Designing a minibinder against a PIG-L deacetylase family protein

A tryptophan, set in a helix among much smaller glycines and alanines, is the landmark of this site on the target, a PIG-L deacetylase family protein from Devosia sp. Root635. Nothing here rests on measurement: structures and outcomes alike are computed.

Target sequence: MTKKTALIVSAHSADFVWRCGGAIALHAAKGYDVTVVCLSYGERGESAKLWKKEGMTLDVVKTERRKEAENAAKALDVHDIQFFDLGDYPLEMTREAKDRLVDVMRAVQPAFMMTHSKYDPYNTDHMYVSQWTLECRAIAQAW

Starting binder, 64 residues: SIESLLFNGAIIPPPFPPNKNEKEDEEFDELYIKELVKELEDDPELYKLIKKKVEKAKKQISDY

Folding the sequences together gives this model.
């Protein structure tokens, strides 16, 4: 019997926690196998406290943000979290990145999905990710 | 609120193929959200568990 799956597409590595952490944890508790895809680490726009520490480089900030997201995912009972590292401010959804997201959607076969609202005037990355997720889903379901 | 614990600016994409109009898509989201909210309203121990997991997850994230 196939286990139900869920897929969350998060523009930055913290968004899935702030935006839908309760829904994620609830679906995991209901027996869903939850996958989170983070398109970026928020390394430029969401990491101010990390950048204040001595010795920080871009690679170190990304590593710390990845650890935070992995630990947060574990707290929500998510055991599959993936990082695309598409940049932050700007986040670039290349053709290759779209193909990769389509491949994840085809592999996961989600019964339930969440992503960002298409109306977020204070964070344009969220609006772009919302549009790109819908585009990729349409492609994934056509095949 | 229970609703804001579950969803805070996230959306559930409309079913594929999309419903014929935006009103049908909005009704789908609203019905599903109501079902999840009712599930937590009917199960206070589950609500407490979910809230604790979210708080633990939030503690892992550095803020600005």
């Amino acid at each position: 019997m196939t286990k139900k799956t869920a897929l969350i597409v998060s523009a930055h590595s913290a968004d899935f926690v702030w935006r839908c952490g309760g829904a994620i944890a609830l679906h995991a508790a209901k027996g869903y196998d939850v996958t989170v895809v983070c398109l970026s680490y928020g390394e430029r726009g969401e990491s101010a406290k990390l950048w204040k520490k001595e010795g920080m480089t871009l690679d170190v900030v990304k590593t710390e943000r990845r650890k935070e997201a992995e630990n947060a995912a574990k707290a929500l009972d998510v055991h599959d979290i993936q990082f695309f590292d598409l940049g932050d401010y700007p986040l670039e959804m290349t053709r290759e990145a779209k193909d990769r997201l389509v491949d994840v959607m085809r592999a996961v076969q989600p019964a339930f999905m969440m992503t960002h609202s298409k109306y977020d005037p204070y964070n344009t990355d969220h609006m772009y990710v919302s549009q790109w997720t819908l585009e990729c889903r349409a492609i994934a379901q056509a095949w | 609120s229970i609703e804001s614990l579950l969803f805070n600016g996230a959306i559930i994409p409309p079913p594929f193929p999309p419903n014929k109009n935006e009103k049908e898509d909005e009704e789908f989201d609203e019905l599903y959200i109501k079902e999840l909210v009712k599930e937590l309203e009917d199960d206070p121990e589950l609500y407490k568990l979910i809230k604790k997991k979210v708080e633990k997850a939030k503690k892992q994230i550095s803020d600005y």

That tryptophan is the target's W18. The binder's third helix approaches it across target G21, G22, A25, A72 and L76, while the second helix covers target L26 and H27. Near the binder's N terminus, the main chain hydrogen bonds to target R19, G22 and A23, then runs on toward target R137. Each variant is built on the template, the best design so far, and its swaps are carried forward only if it is predicted to bind better.

1. The variant is E30->K + I61->F. Binder E30, in the second helix, has no lasting target contact, while I61, in the tail, nestles among target A14, V17, W18, E68 and A72. Should the binder carry both swaps, its predicted affinity will hold steady. F61 keeps those neighbors and adds target S13 and A69, and K30 stays free. The pocket apparently accepts a ring without rewarding it.

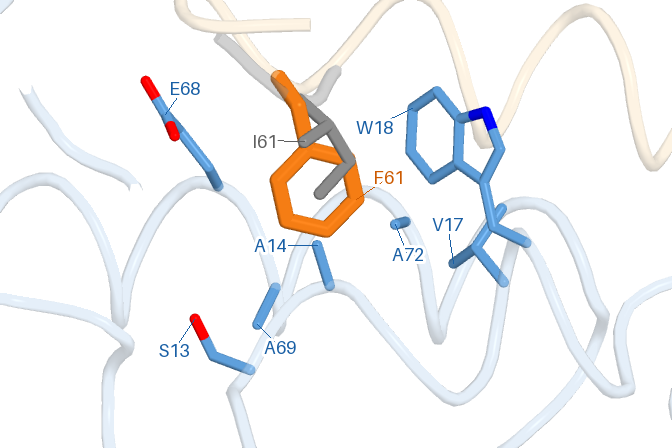
Binder I61->F among target S13, A14, V17, W18, E68, A69 and A72, with the old side chain gray, the new one orange and target residues blue. Here and below, any dashes link polar atoms that lie close in one sampled model; the text goes by what most predictions agree on, which may be fewer bonds.

2. In P14->A + Y64->F, the loop proline's backbone hydrogen bonds to target R137, and the terminal tyrosine rests against target E46. The binder bearing these swaps is predicted to perform like the template. Its A14 forms a backbone bond with target M113, while F64 only grazes target E46, A48 and K49. The contacts seem to be traded for others of similar worth.

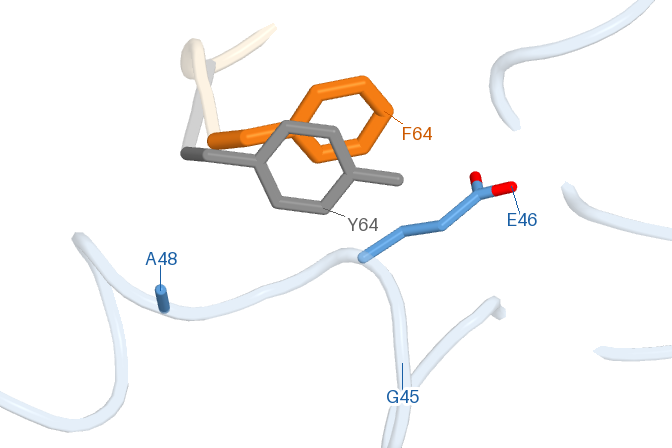
Binder Y64->F beside target G45, E46 and A48.

3. The swaps F16->L + V54->M alter a loop residue lying against target Q141 and a third-helix residue over target G21. Versus the template, this variant is predicted to be an equally good binder. L16 scarcely reaches Q141, and M54 spreads across target G21 and G22. Either both changes matter little here or they offset each other.

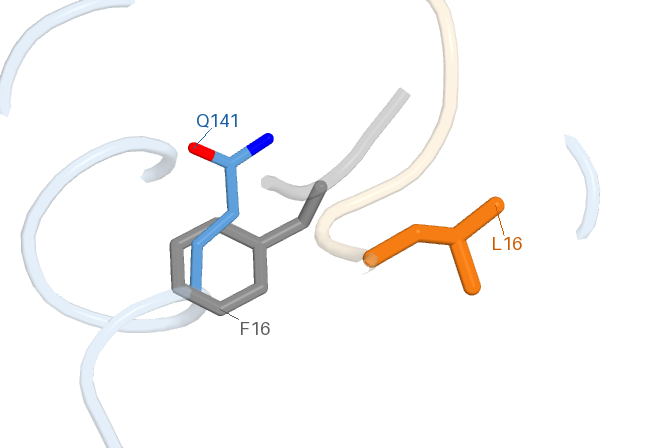
Binder F16->L near target Q141, with the old binder superimposed on the new pose.

4. The swap A10->L enlarges a binder strand residue that only brushes target T115. With it, the binder is expected to rank above the template. L10 pairs its backbone with T115 and lays its side chain against target T115, K118 and L134. Leucine probably buries nonpolar surface beyond alanine's reach, steadying the pairing of binder and target strands. This variant becomes the template.

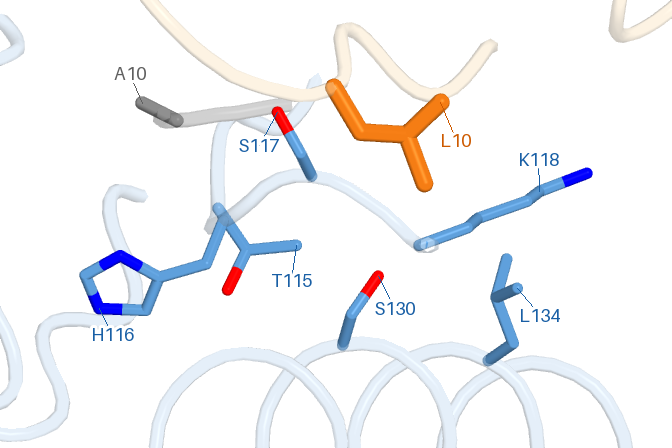
Binder A10->L with target T115, H116, S117, K118, S130 and L134, the old binder superimposed on the new pose.

5. In I12->L + P14->S, the isoleucine shares a backbone bond with target M113 and touches M113, L134 and R137, while the proline leans on target A111. So altered, the binder is predicted to bind more readily. L12 keeps the strand pairing, and S14 hydrogen bonds to the backbone of target P110 and, through its own backbone, to target A111 and R137. Serine offers a hydroxyl and an amide hydrogen that proline lacks, a plausible source of the gain, though neither swap is tested alone. Both join L10 in the template.

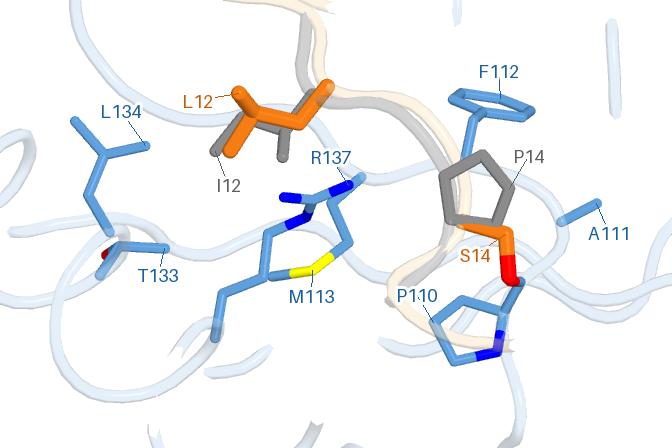
Binder I12->L + P14->S with target P110, A111, F112, M113, T133, L134 and R137.

6. The variant is G9->S + F16->T. Binder G9 skims target T115, H116 and S117, and F16 now sits among target M105, R106, Q109 and A140. Should the binder carry these swaps, its predicted affinity will fall sharply. S9 makes only glancing contact, T16 merely brushes target Q141, and binder L10 parts from target L134. Losing the ring's burial, glycine's backbone freedom or both may be responsible.

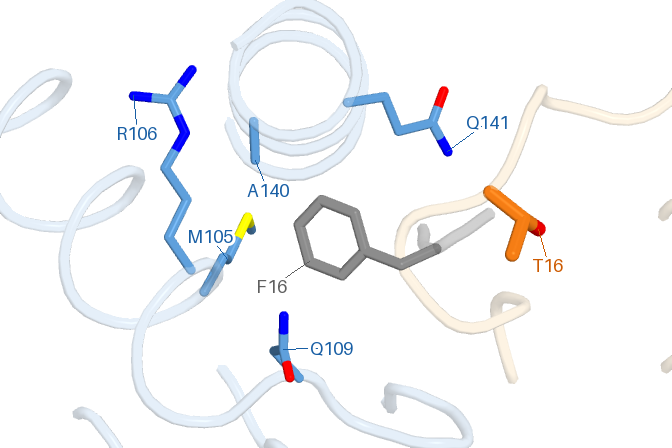
Binder F16->T with target M105, R106, Q109, A140 and Q141.

7. The swap I61->F returns on its own. In this template the isoleucine contacts target S13, A14, V17, R65, E68, A69 and A72, and its backbone bonds to target W18. The binder bearing F61 is modelled as performing like the template. The ring occupies much the same pocket, meeting W18 but giving up R65 and the hydrogen bond. Either hydrophobic side chain seems to fill it adequately.

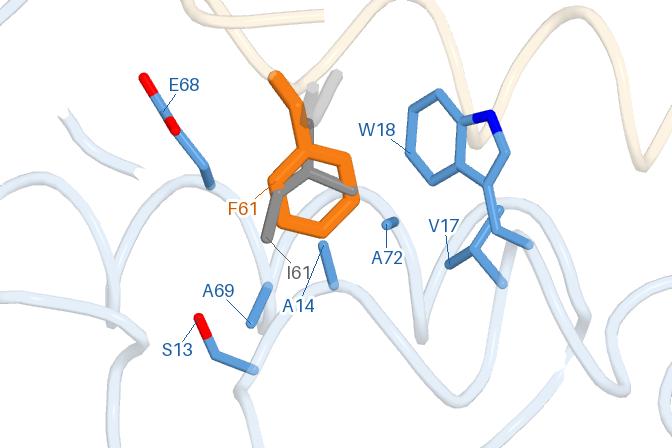
Binder I61->F amid target S13, A14, V17, W18, E68, A69 and A72.

8. In S14->P + F16->S, the original serine hydrogen bonds to target P110, A111 and R137, and the phenylalanine lies in the patch around target M105. Versus the template, this variant is predicted to be the weaker binder. P14 touches A111 without those hydrogen bonds, and S16 has only a backbone bond to target Q141. The loop probably loses both polar and nonpolar support, in shares that cannot be separated.

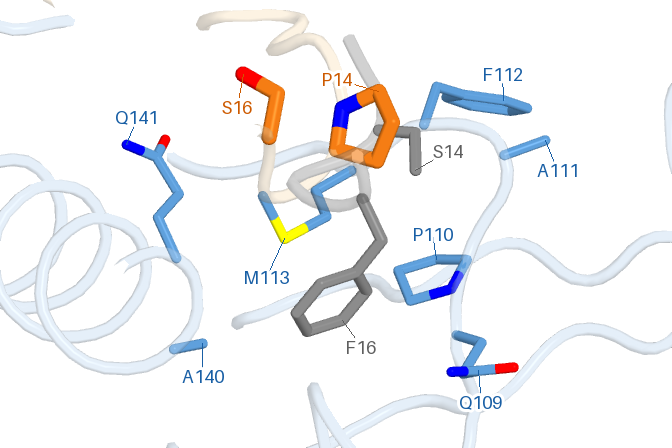
Binder S14->P + F16->S with target Q109, P110, A111, F112, M113, A140 and Q141.

9. The swap Y64->K replaces the binder's terminal residue, which lies against target K49. With it, the binder is expected to rank alongside the template. K64 settles against target W18, and binder S62 gains backbone bonds to target K49 and E68 as I61 sheds some contacts. The tail appears able to rearrange at little cost.

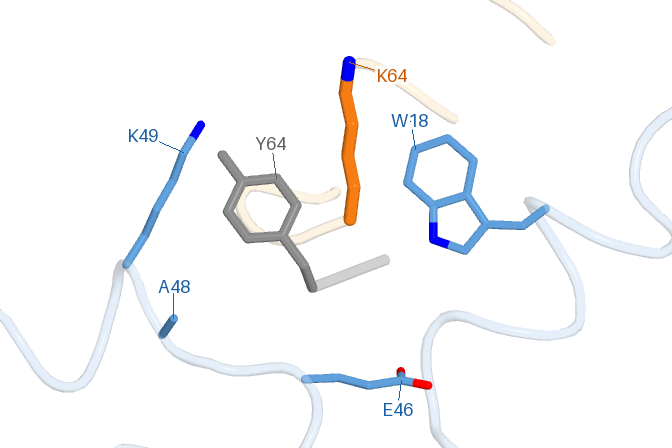
Binder Y64->K near target W18, E46, A48 and K49.

10. The swaps N8->S + L12->M change residues whose backbones pair with target R19 and M113, respectively; the leucine also touches target L134 and R137. So altered, the binder is predicted to bind as before. Both backbone bonds survive, and the M12 side chain additionally reaches target M113, T115 and T133. Main-chain pairing may matter more here than the exact side chain.

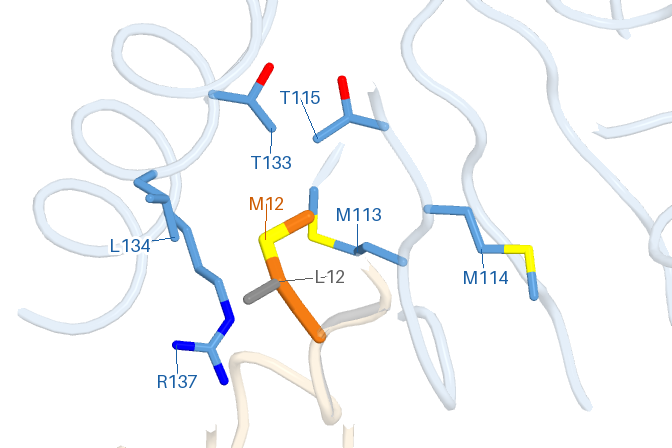
Binder L12->M with target M113, M114, T115, T133, L134 and R137.

11. The variant is I50->F + D63->N. Binder I50, in the third helix, covers target G22, A25 and L26, while D63 rests on target W18. Should the binder carry both swaps, its predicted affinity will drop steeply. F50 retains only G22, and N63 leaves W18 for faint contact with target E46 and K49. A rigid ring may fit poorly where the helices meet closely, although the lost charge could also contribute.

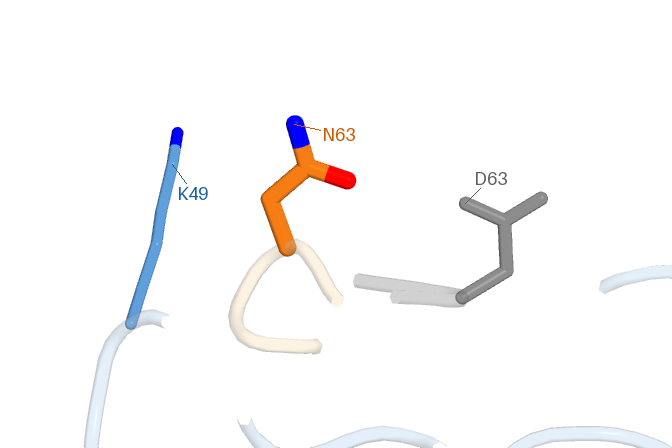
Binder D63->N near target K49, with the old binder superimposed on the new pose.

12. In P15->H + D63->G, the proline fits among target P110, M113, R137 and Q141, with a backbone bond to Q141, and the aspartate touches target W18. The binder bearing these swaps is predicted to underperform the template. Both new residues make only slight contact, and binder S14 loses its backbone bond to target A111. Proline's rigidity may organize that loop, and glycine may loosen the tail.

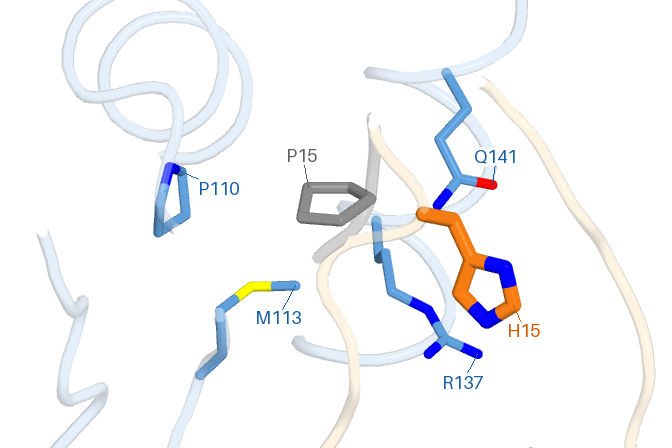
Binder P15->H with target P110, M113, R137 and Q141.

13. The swap Q60->N shortens a third-helix side chain that lies against target N71 and A72. Versus the template, this variant is expected to be an equally good binder. N60 touches the same residues, so glutamine's extra methylene seems dispensable.

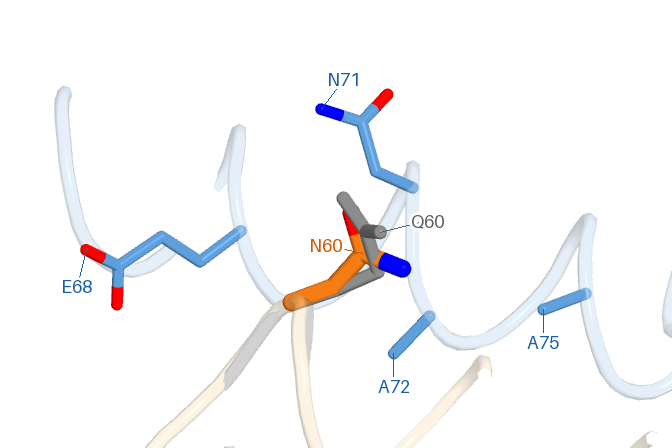
Binder Q60->N beside target E68, N71, A72 and A75.

14. The swap L5->N puts a polar side chain on a first-helix residue whose backbone bonds to target G22. With it, the binder's computed affinity ranks alongside the template's. N5 hardly meets G22, but binder L6 takes over the backbone bond while losing contact with target L26. That handover may explain the tolerance.

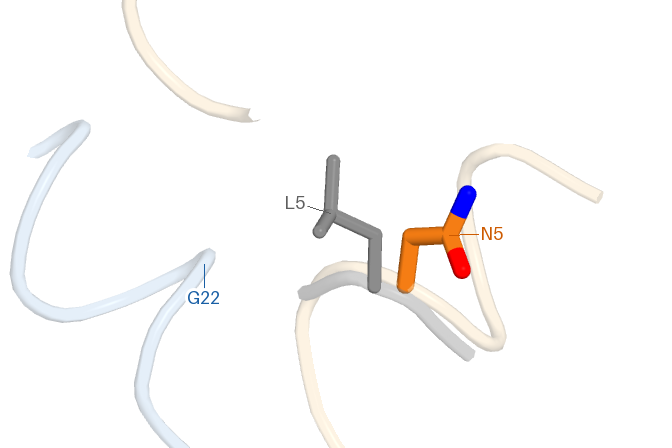
Binder L5->N next to target G22.

15. In L10->A + K58->R, the leucine contacts target T115, K118 and L134, and the third-helix lysine lies along target W18. So altered, the binder is predicted to bind less readily. A10 keeps only its backbone bond to T115, whereas R58 adds contact with target V17 and a hydrogen bond to the W18 backbone. Given variant 4, losing leucine is the likelier cause; the arginine's own effect is unknown.

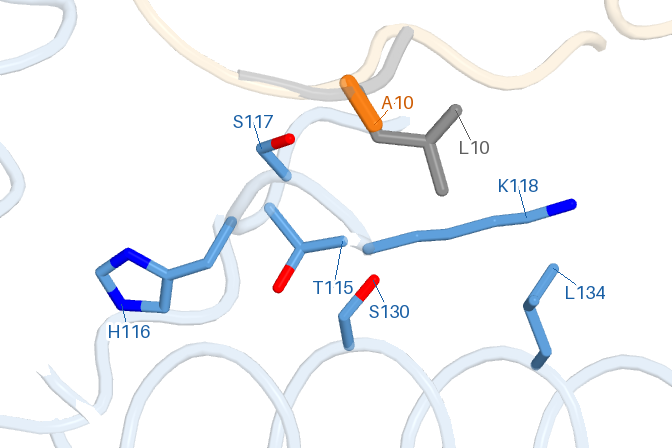
Binder L10->A with target T115, H116, S117, K118, S130 and L134.

16. The variant is F16->S + Y32->F. Binder F16 occupies the patch around target M105, and binder Y32, in the second helix, touches target F112 and H27 and hydrogen bonds to the histidine. Should the binder carry these swaps, its predicted affinity will fall. S16 has no lasting contact, and F32 keeps its neighbors but lacks the hydroxyl for that bond. Either loss could account for the result.

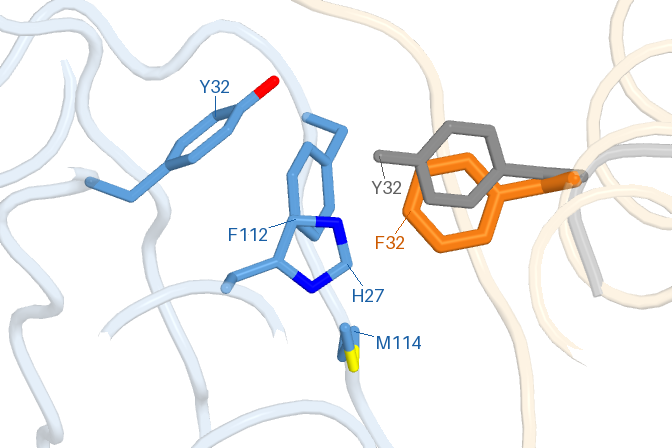
Binder Y32->F with the target's H27, F112, M114 and its own Y32.

17. The swap Y64->I exchanges the terminal ring, which touches target K49, for a branched aliphatic group. The binder bearing it is predicted to perform like the template. I64 moves against target W18, much as lysine does, again suggesting that this position has little preference among the side chains tried.

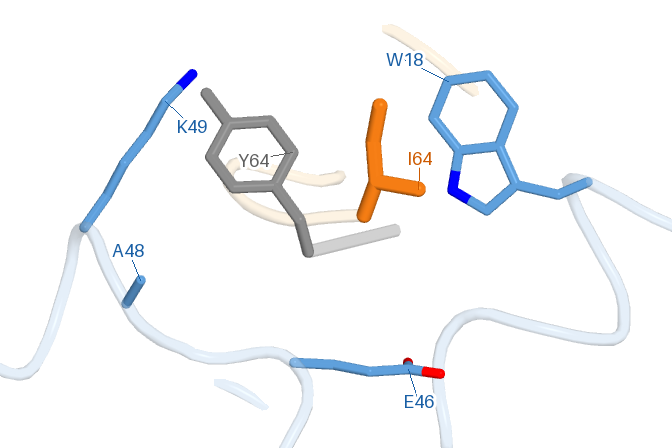
Binder Y64->I near target W18, E46, A48 and K49.

18. The swap F7->W enlarges a binder loop residue lodged against target C20 and M114. Versus the template, this variant is expected to be the weaker binder. W7 holds M114 but loses C20. The broader indole probably cannot seat itself where the phenyl ring does.

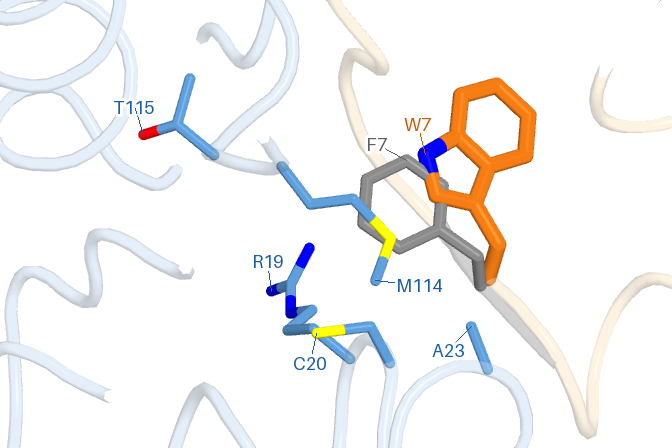
Binder F7->W among target R19, C20, A23, M114 and T115.

19. The swap A57->F replaces a third-helix methyl group facing target A72 and L76. With it, the binder is predicted to rank below the template. F57 touches only L76, binder K56 leaves target A75, and binder I61 loses its backbone bond to target W18. The ring likely wedges apart helices that alanine lets lie close.

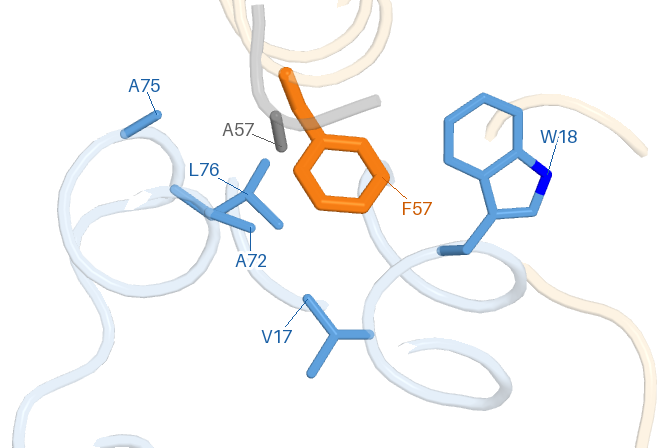
Binder A57->F with target V17, W18, A72, A75 and L76.

The best design overall is variant 5, which carries A10->L + I12->L + P14->S. It is predicted to bind far better than the starting design, and its interface is modelled with confidence.

Final sequence: SIESLLFNGLILPSPFPPNKNEKEDEEFDELYIKELVKELEDDPELYKLIKKKVEKAKKQISDY

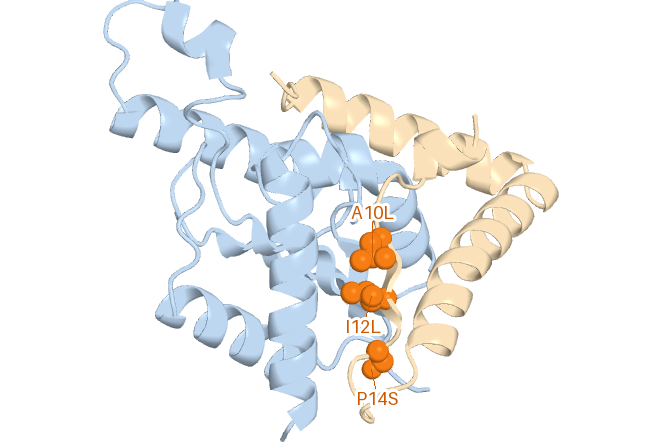
The whole final complex, with the target pale blue, the binder pale orange and the side chains that differ from the start as orange spheres.

The predictions favor a binder that pairs a short strand with target M113 through T115 and backs it with hydrophobic side chains. Leucine at binder position 10 is the clearest case, and leucine or methionine serves at 12. In the following loop they favor a hydrogen-bonding S14, a rigid P15 and an aromatic F16 reaching toward target M105, although this evidence comes entirely from paired swaps. The same caution applies to binder G9, to Y32 with its bond to target H27, and to D63 beside target W18.

Elsewhere the predictions favor a close fit over added bulk: phenylalanine at binder position 7, alanine at 57 and, less certainly, isoleucine at 50. The pocket beside target W18 takes either isoleucine or phenylalanine from binder position 61, and binder positions 5, 8, 60 and 64 tolerate the swaps tried. The changes to avoid, by these predictions, are trimming the hydrophobic anchors at 10 and 16, returning proline to 14, enlarging the ring at 7, and placing rings where the third helix lies against the target's glycines and alanines.